# A nanobody against a TfoX N-terminal domain protein

A protein surface built largely from loops poses two chemical problems at once. Its exposed nonpolar side chains need a partner that can shield them from water, while its backbone and charged groups need polar partners in exchange for the water they lose. The site studied here, on a TfoX N-terminal domain-containing protein from Actinomycetes, was of this kind, with phenylalanine and methionine lying among lysine, arginine and glutamine. Every structure and outcome below came from computational prediction, and none from an assay.

Target sequence: MAYDEVLADRAWERLEADGVTAKKMFGAIIFLFQGNTLACIYEEGLMVRVGPEGMDEALAKTGARPYVFRGKEQKSWVVIDEETLDDDVLDFWLRFAMEITAGLPPK

Starting nanobody: QVQLVESGGGLVQPGGSLRLSCAASGFNSGTLKLLEIGWFRQAPGQGLEAVAAINAVRGSIYYADSVKGRFTISRDNSKNTLYLQMNSLRAEDTAVYYCAAVISDLGPPGRFRVYWGQGTLVTVSS

Modelled complex:
Amino acid sequence: MAYDEVLADRAWERLEADGVTAKKMFGAIIFLFQGNTLACIYEEGLMVRVGPEGMDEALAKTGARPYVFRGKEQKSWVVIDEETLDDDVLDFWLRFAMEITAGLPPK
Amino acid sequence: QVQLVESGGGLVQPGGSLRLSCAASGFNSGTLKLLEIGWFRQAPGQGLEAVAAINAVRGSIYYADSVKGRFTISRDNSKNTLYLQMNSLRAEDTAVYYCAAVISDLGPPGRFRVYWGQGTLVTVSS
């Protein structure tokens, strides 16, 4: 088990009515809207899509840091520290991610 | 130590085919168990997308909706090699493709790790 199931349930409750699907893979839960990943939850916390133009705004928030994959910062993605994710903060990040992801072409 | 090495990427026209390979090594210690293995991809400026995966314990196979019917994931048990056959390629399939594996260390304490290959670039261009 590599992800916080309580956090995953909290996220799912906020997303399921909006046409989001969830997949459990590789020790994580991945949330998708129209085939595009909007967020992922695994042991380190919540990863969310903020888009390249949203990075500066996102990184100004307490608890946000760039997602790093194979030593490279991902310009569209931030990781949110789990300890900062009260209900209001979780609502904010999921809404942010959903707005960005809904602007993408369906896959 | 566990290593994954992808190969088979390249430039191909729309409608073409490619076969990706992922050679896995370092499993022979006797305390390592493969739990999942699969392919992810990352298009320029995008996040990682799961493409196809095999649950090595149950044998079930996952495909992303965007690739169903065009891509086929398979393993050669004798060679510790994972394949992705990609047919009817489209411009939207352009990405770096990564092999990934979830491997349990059955020694004390029991735990698992996710290993990633270096990636292989697939470009589909008209």

Residues are numbered sequentially along each chain, not by an antibody scheme. In the starting model, target F26 touched nanobody E36 in CDR1, A53 in CDR2, A100 and V102 in CDR3, and F40 in the framework. Other framework residues met target M25, F69, R70, Q74 and K107, while F112 in CDR3 reached target A2. Each variant carried one edit and was compared with the working design, meaning the best design up to that point.

1. The edit E36->R reversed the charge of a CDR1 glutamate that lay against target F26 and formed a hydrogen bond with its backbone. It was predicted to weaken binding, and the starting nanobody remained the working design. The variant could not be placed reliably on the target, so its contacts were unknown. A long, positive side chain that donates hydrogen bonds was probably a poor substitute for a carboxylate that accepts them.

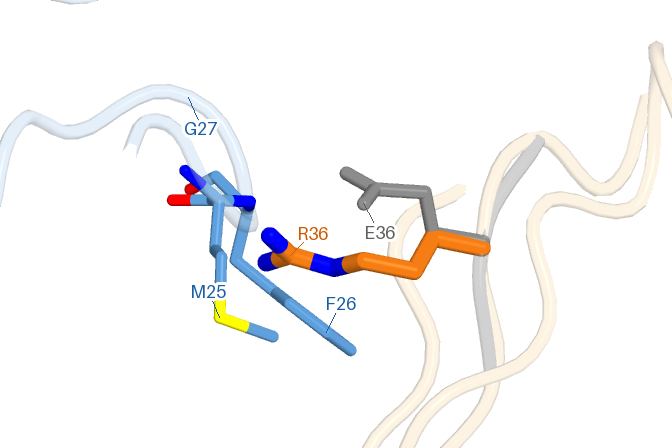
E36->R is overlaid on the earlier design's pose, with the old side chain in gray, the new one in orange, and target M25, F26 and G27 in blue. Here and below, any dashes link polar atoms that lie close in one sampled model; some don't hold up in repeat predictions, and the text doesn't count them.

2. With E36->Y, a tyrosine took the place of the same glutamate beside target F26. The predicted effect was negative, and the edit was dropped. No dependable model of the complex emerged. Tyrosine can form hydrogen bonds, but its hydroxyl sits at the far end of a rigid ring and may have been unable to meet the backbone where glutamate had.

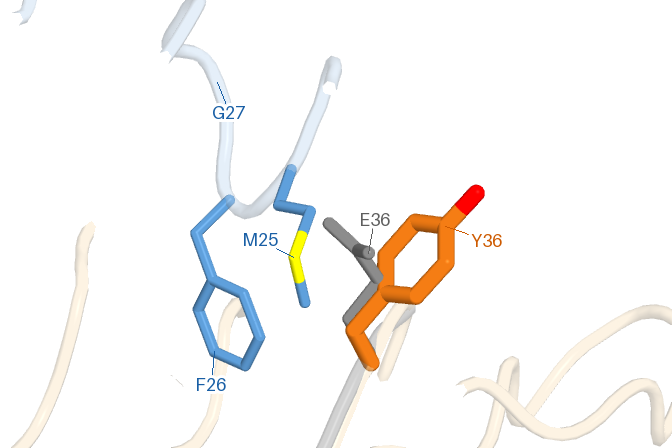
E36->Y is shown on the earlier design's pose beside target M25, F26 and G27.

3. The edit E36->F exchanged that glutamate, with its hydrogen bond to target F26, for a wholly nonpolar ring. Binding was predicted to weaken, so E36 stayed. The position of the variant on the target was uncertain. Two phenyl rings can pack well together, but a ring here would presumably have left the target backbone without its polar partner.

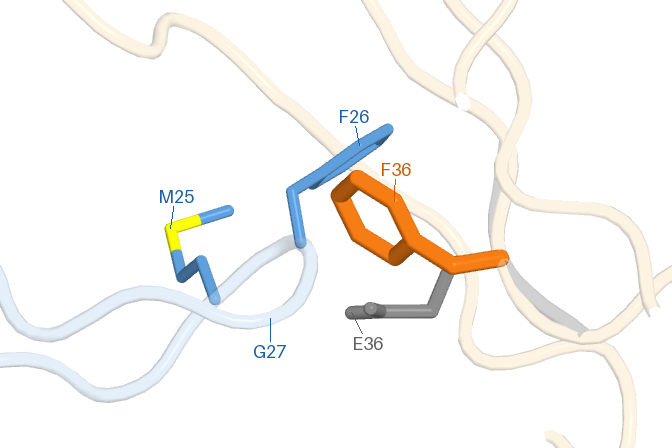
E36->F is superimposed on the earlier design's pose, with target M25, F26 and G27.

4. In G38->M, a CDR1 glycine that only grazed target F26 acquired a long, flexible side chain. This was predicted to weaken binding and was not kept. The model gave no trustworthy arrangement of the two proteins. A glycine with little contact can matter for the room it leaves, and methionine may have taken up space needed by the target ring or by neighbouring nanobody residues.

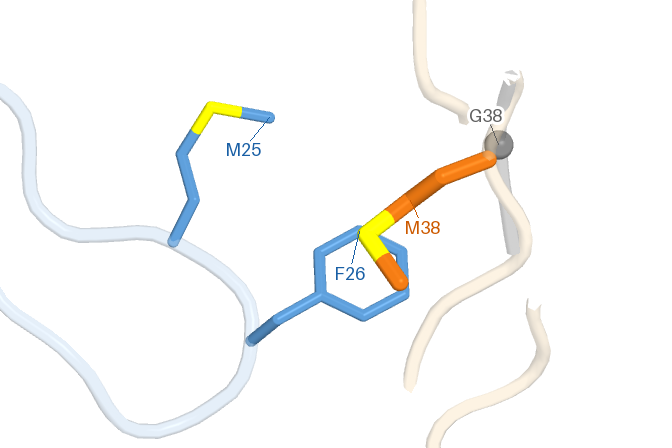
G38->M is laid over the earlier design's pose near target M25 and F26.

5. The edit A100->Y enlarged a CDR3 alanine that rested against target F26. Its predicted effect was negative, and the alanine was retained. No contacts could be assigned to the tyrosine with confidence. Since several nanobody residues already surrounded the target ring, the likely explanation was that a methyl group fitted here and a phenol crowded the site.

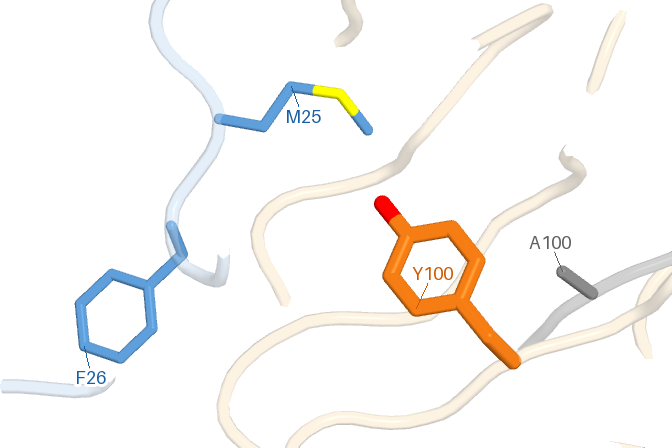
A100->Y is shown with target M25 and F26.

6. Farther along CDR3, F112->S put a small polar residue in place of a phenylalanine that touched target A2. The edit was predicted to strengthen binding, and this variant became the working design. S112 formed a hydrogen bond with the backbone of target M1, and nanobody E36 gained a contact with target M25. The new bond was not necessarily the cause. Removing a bulky ring beside the target's N-terminus may itself have let the two surfaces settle together more closely.

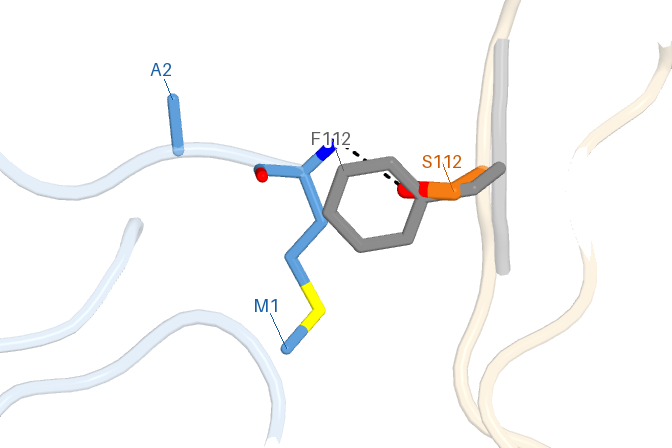
F112->S is shown beside target M1 and A2.

7. On the design carrying S112, E36->W introduced the largest aromatic side chain where glutamate now touched target M25 and F26 and still bonded to the F26 backbone. The predicted effect was strongly negative, and the edit was discarded. The variant had no reliably modelled binding mode. An indole was probably too broad for this position, and it offered no oxygen to accept a hydrogen bond.

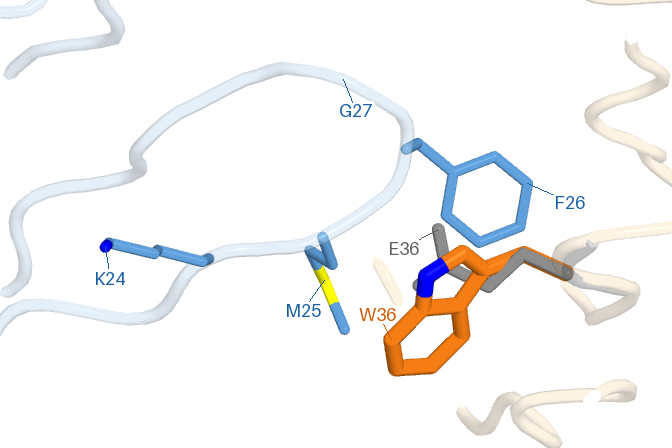
E36->W is overlaid on the earlier design's pose with target K24, M25, F26 and G27.

8. The edit S112->T added a methyl group to the CDR3 serine that bonded to the backbone of target M1. Predicted binding was essentially unchanged, and the working design kept serine. T112 made no persistent contact with the target. Because the hydrogen bond could be lost at no evident cost, the advantage of both residues over phenylalanine more likely lay in their small size or polarity.

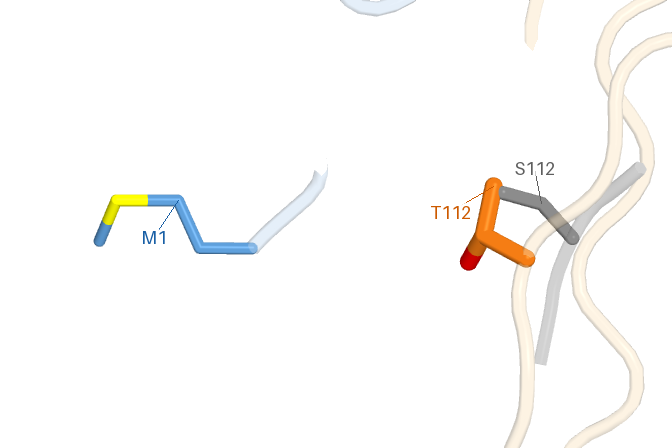
S112->T is shown next to target M1.

9. The edit E36->Y was next made with S112 present, replacing the glutamate that lay against target M25 and F26. It was predicted to weaken binding greatly and was not carried forward. Once again the complex could not be modelled with confidence. The change in CDR3 had evidently not made tyrosine acceptable in CDR1, and the larger penalty may simply have reflected a working design with more to lose.

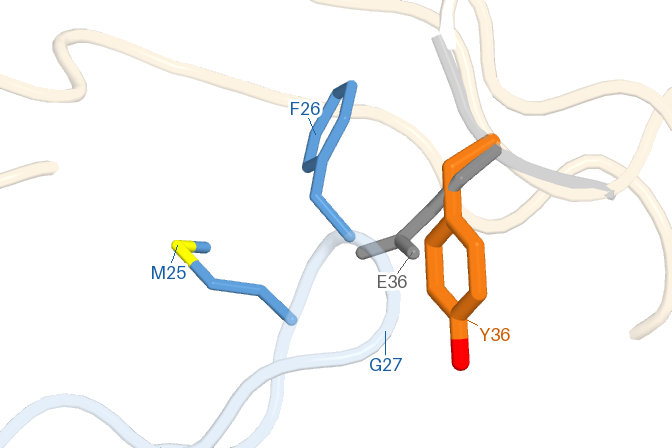
E36->Y is placed on the earlier design's pose alongside target M25, F26 and G27.

10. In the same background, A100->Y substituted tyrosine for the CDR3 alanine touching target F26. A large negative effect was predicted, so A100 remained. The variant's placement was too uncertain for its contacts to be read. The agreement between the two backgrounds supported the inference that this position had little room to spare.

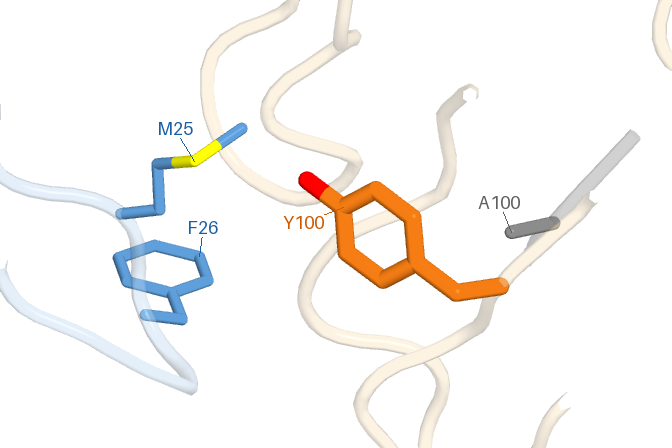
A100->Y is drawn beside target M25 and F26.

11. The edit E36->Q removed the charge but kept the approximate shape of the glutamate that contacted target M25 and F26. Binding was predicted to weaken, and glutamate was retained. Q36 still touched F26 and formed a hydrogen bond with its backbone, but the contact with M25 was gone. A polar group of the same reach thus seemed enough to preserve the binding mode. Glutamate's advantage may have come from the stronger hydrogen bond of a charged acceptor, from the extra packing, or from both.

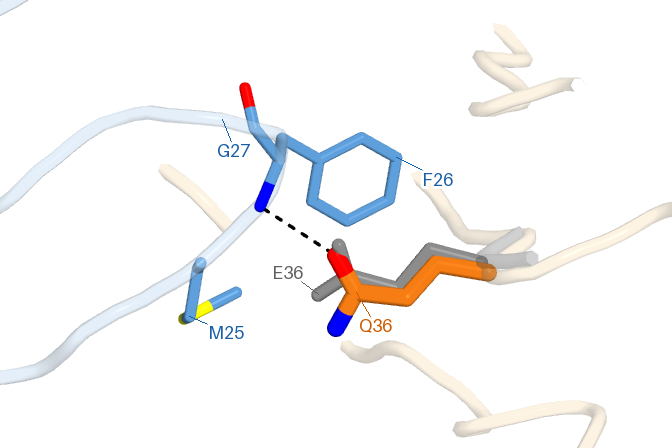
E36->Q is shown with target M25, F26 and G27.

12. With E36->F, the design carrying S112 received a phenyl ring in place of the carboxylate that bonded to the backbone of target F26. The predicted effect was sharply negative, and the working design stood. No convincing bound arrangement was found. Set beside the milder result for glutamine, this suggested that nonpolar surface could not make up for the loss of a well-placed polar group.

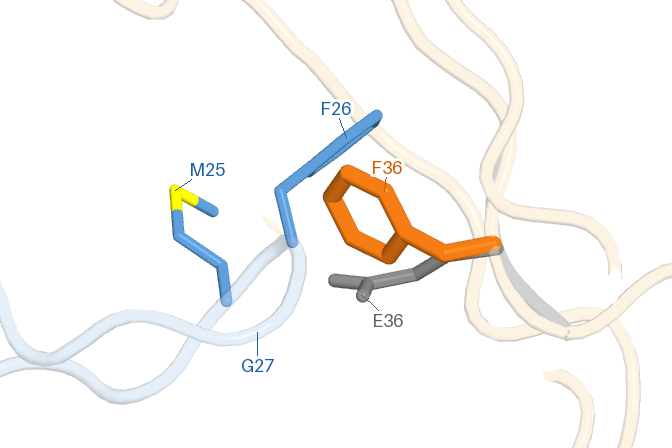
E36->F is laid onto the earlier design's pose near target M25, F26 and G27.

13. The edit R111->K exchanged one positive residue for another at a CDR3 position with no lasting target contact. The predicted effect was neutral, and arginine stayed. Lysine likewise found no regular partner on the target. An exchange that conserved charge outside the contact surface probably left the interface undisturbed, though it did not test whether the charge itself mattered.

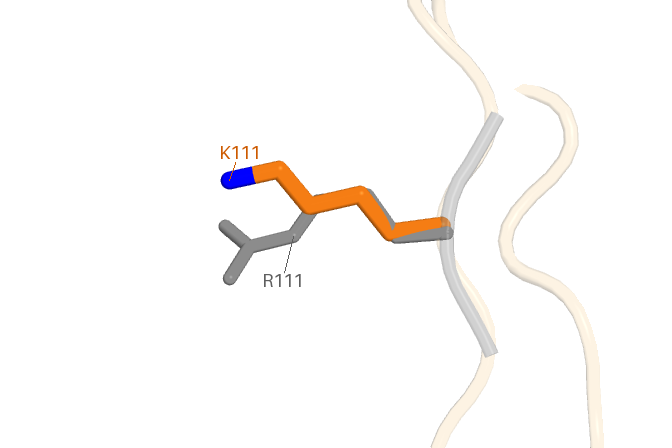
R111->K is shown with no target residue near enough to be drawn.

14. In E36->V, a short, branched hydrocarbon replaced the glutamate beside target M25 and F26. This was predicted to weaken binding severely and was set aside. The model could not settle how the variant sat on the target. Valine is smaller than glutamate, so excess bulk could not explain every loss at this position. The absence of a suitably placed hydrogen-bond acceptor was the more likely link with the arginine and aromatic variants.

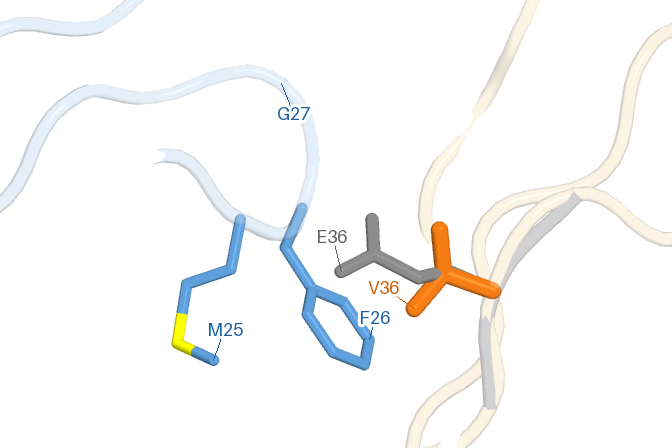
E36->V is superimposed on the earlier design's pose beside target M25, F26 and G27.

15. The edit V102->L lengthened by one carbon a CDR3 side chain that lay against target F26. The predicted effect was positive, and L102 joined S112 in the working design. Leucine kept the contact with F26, and nanobody V114 now touched that residue as well. The longer side chain probably helped CDR3 close around the target ring and shield more of it from water.

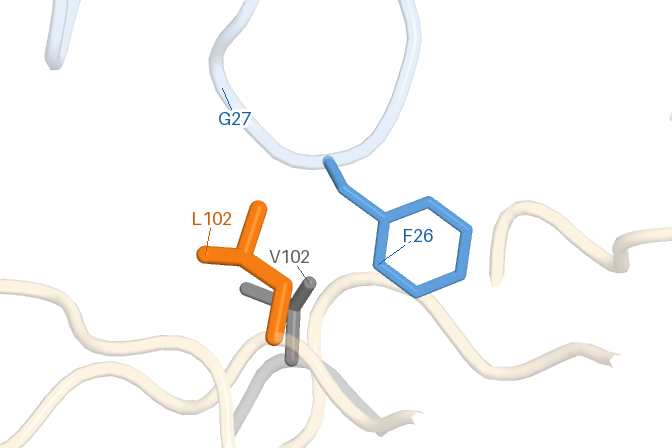
V102->L is shown with target F26 and G27.

16. With I37->M, an unbranched side chain replaced a CDR1 isoleucine that made only glancing contact with target F26. Binding was predicted to stay about the same, so isoleucine was kept. Methionine was just as marginal a neighbour of F26. Although it lay between nanobody E36 and G38, this side chain apparently had little part in shaping the interface.

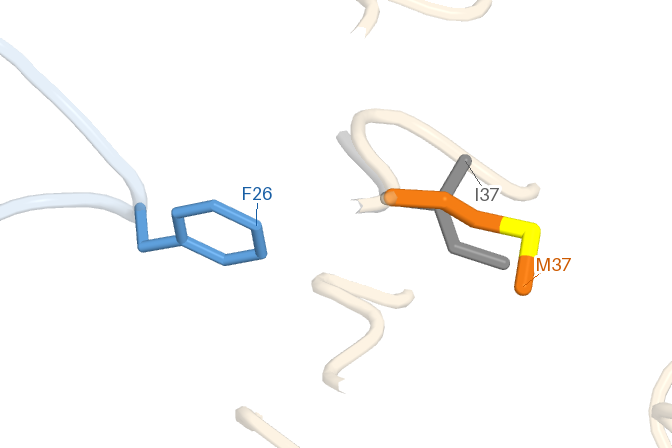
I37->M is shown near target F26.

17. The edit E36->I, made on the design carrying L102 and S112, put a nonpolar residue of roughly similar size where glutamate touched target M25 and bonded to the F26 backbone. It was predicted to weaken binding markedly, and E36 was retained. No reliable picture of the new contacts was obtained. As with valine, the missing polar group was the likely cause, and branching close to the backbone may have added to the mismatch.

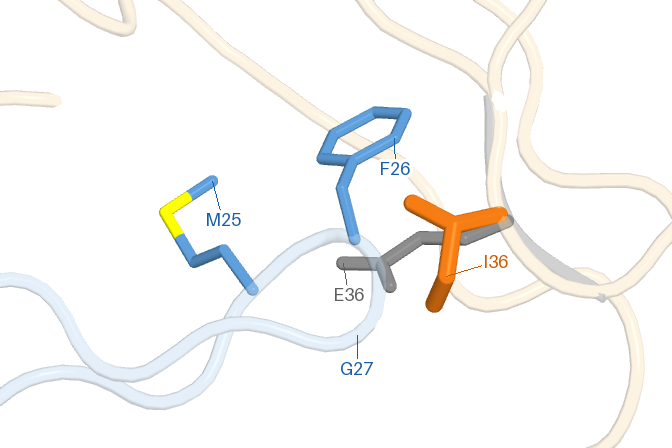
E36->I is overlaid on the earlier design's pose with target M25, F26 and G27.

18. The edit L102->Y placed an aromatic ring at the CDR3 position where leucine contacted target F26. Binding was predicted to strengthen, and the variant became the working design. Y102 lay against F26 and also reached target G27. The order of valine, leucine and tyrosine suggested that this position had room for a longer side chain to cover more of the target loop. No hydrogen bond to the target was seen for the hydroxyl, so packing was the more plausible source of the gain.

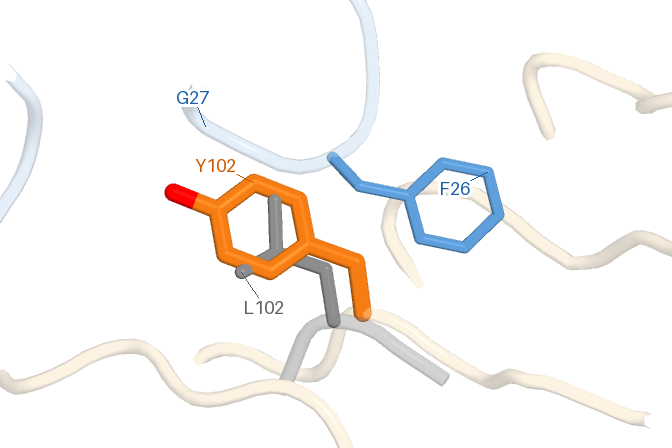
L102->Y is shown beside target F26 and G27.

The best design overall differed from the start by V102->Y and F112->S. It was predicted to bind far more strongly than the starting nanobody, although its interface was modelled with only moderate confidence.

Final nanobody: QVQLVESGGGLVQPGGSLRLSCAASGFNSGTLKLLEIGWFRQAPGQGLEAVAAINAVRGSIYYADSVKGRFTISRDNSKNTLYLQMNSLRAEDTAVYYCAAYISDLGPPGRSRVYWGQGTLVTVSS

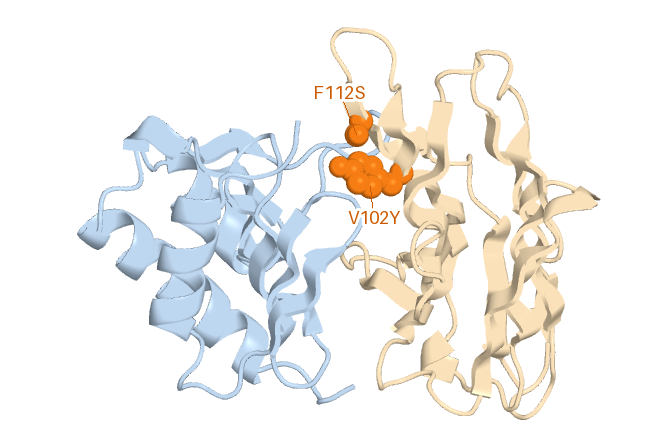
The whole final complex is shown with the target in pale blue, the nanobody in pale orange, and the side chains that differ from the start as orange spheres.

The predictions favored a binder that enclosed the ring of target F26 while satisfying its backbone. Nanobody E36, F40, A53, A100, Y102 and V114 formed that enclosure, and neighbouring positions had very different needs. Position 36 did best with glutamate, probably as a charged hydrogen-bond acceptor. Glutamine preserved the bond at a cost in predicted binding, and arginine, aromatic rings and branched hydrocarbons were all disfavored. Positions 38 and 100 did better as glycine and alanine than with the large residues tried, whereas position 102 rewarded size, with tyrosine the best of the three compared. Near the target's N-terminus, nanobody position 112 favored serine or threonine over phenylalanine, and conservative exchanges at positions 37 and 111 made little difference.

The nanobody framework supplied the rest of the modelled interface. Its L48, Y98 and W116 gathered around target F69, while A50 and Y62 covered target M25, with Y62 also reaching target K23. Nanobody Q42 formed a hydrogen bond with target Q74, Y98 and the backbone of G117 held target R70, and E49 made a salt bridge with target K107, which nanobody S66 also touched. These positions were never edited, so their preferences remained untested. Where edits were made, the predictions favored keeping the carboxylate at the target backbone, leaving space for the target ring, and adding bulk only where it could extend along the loop.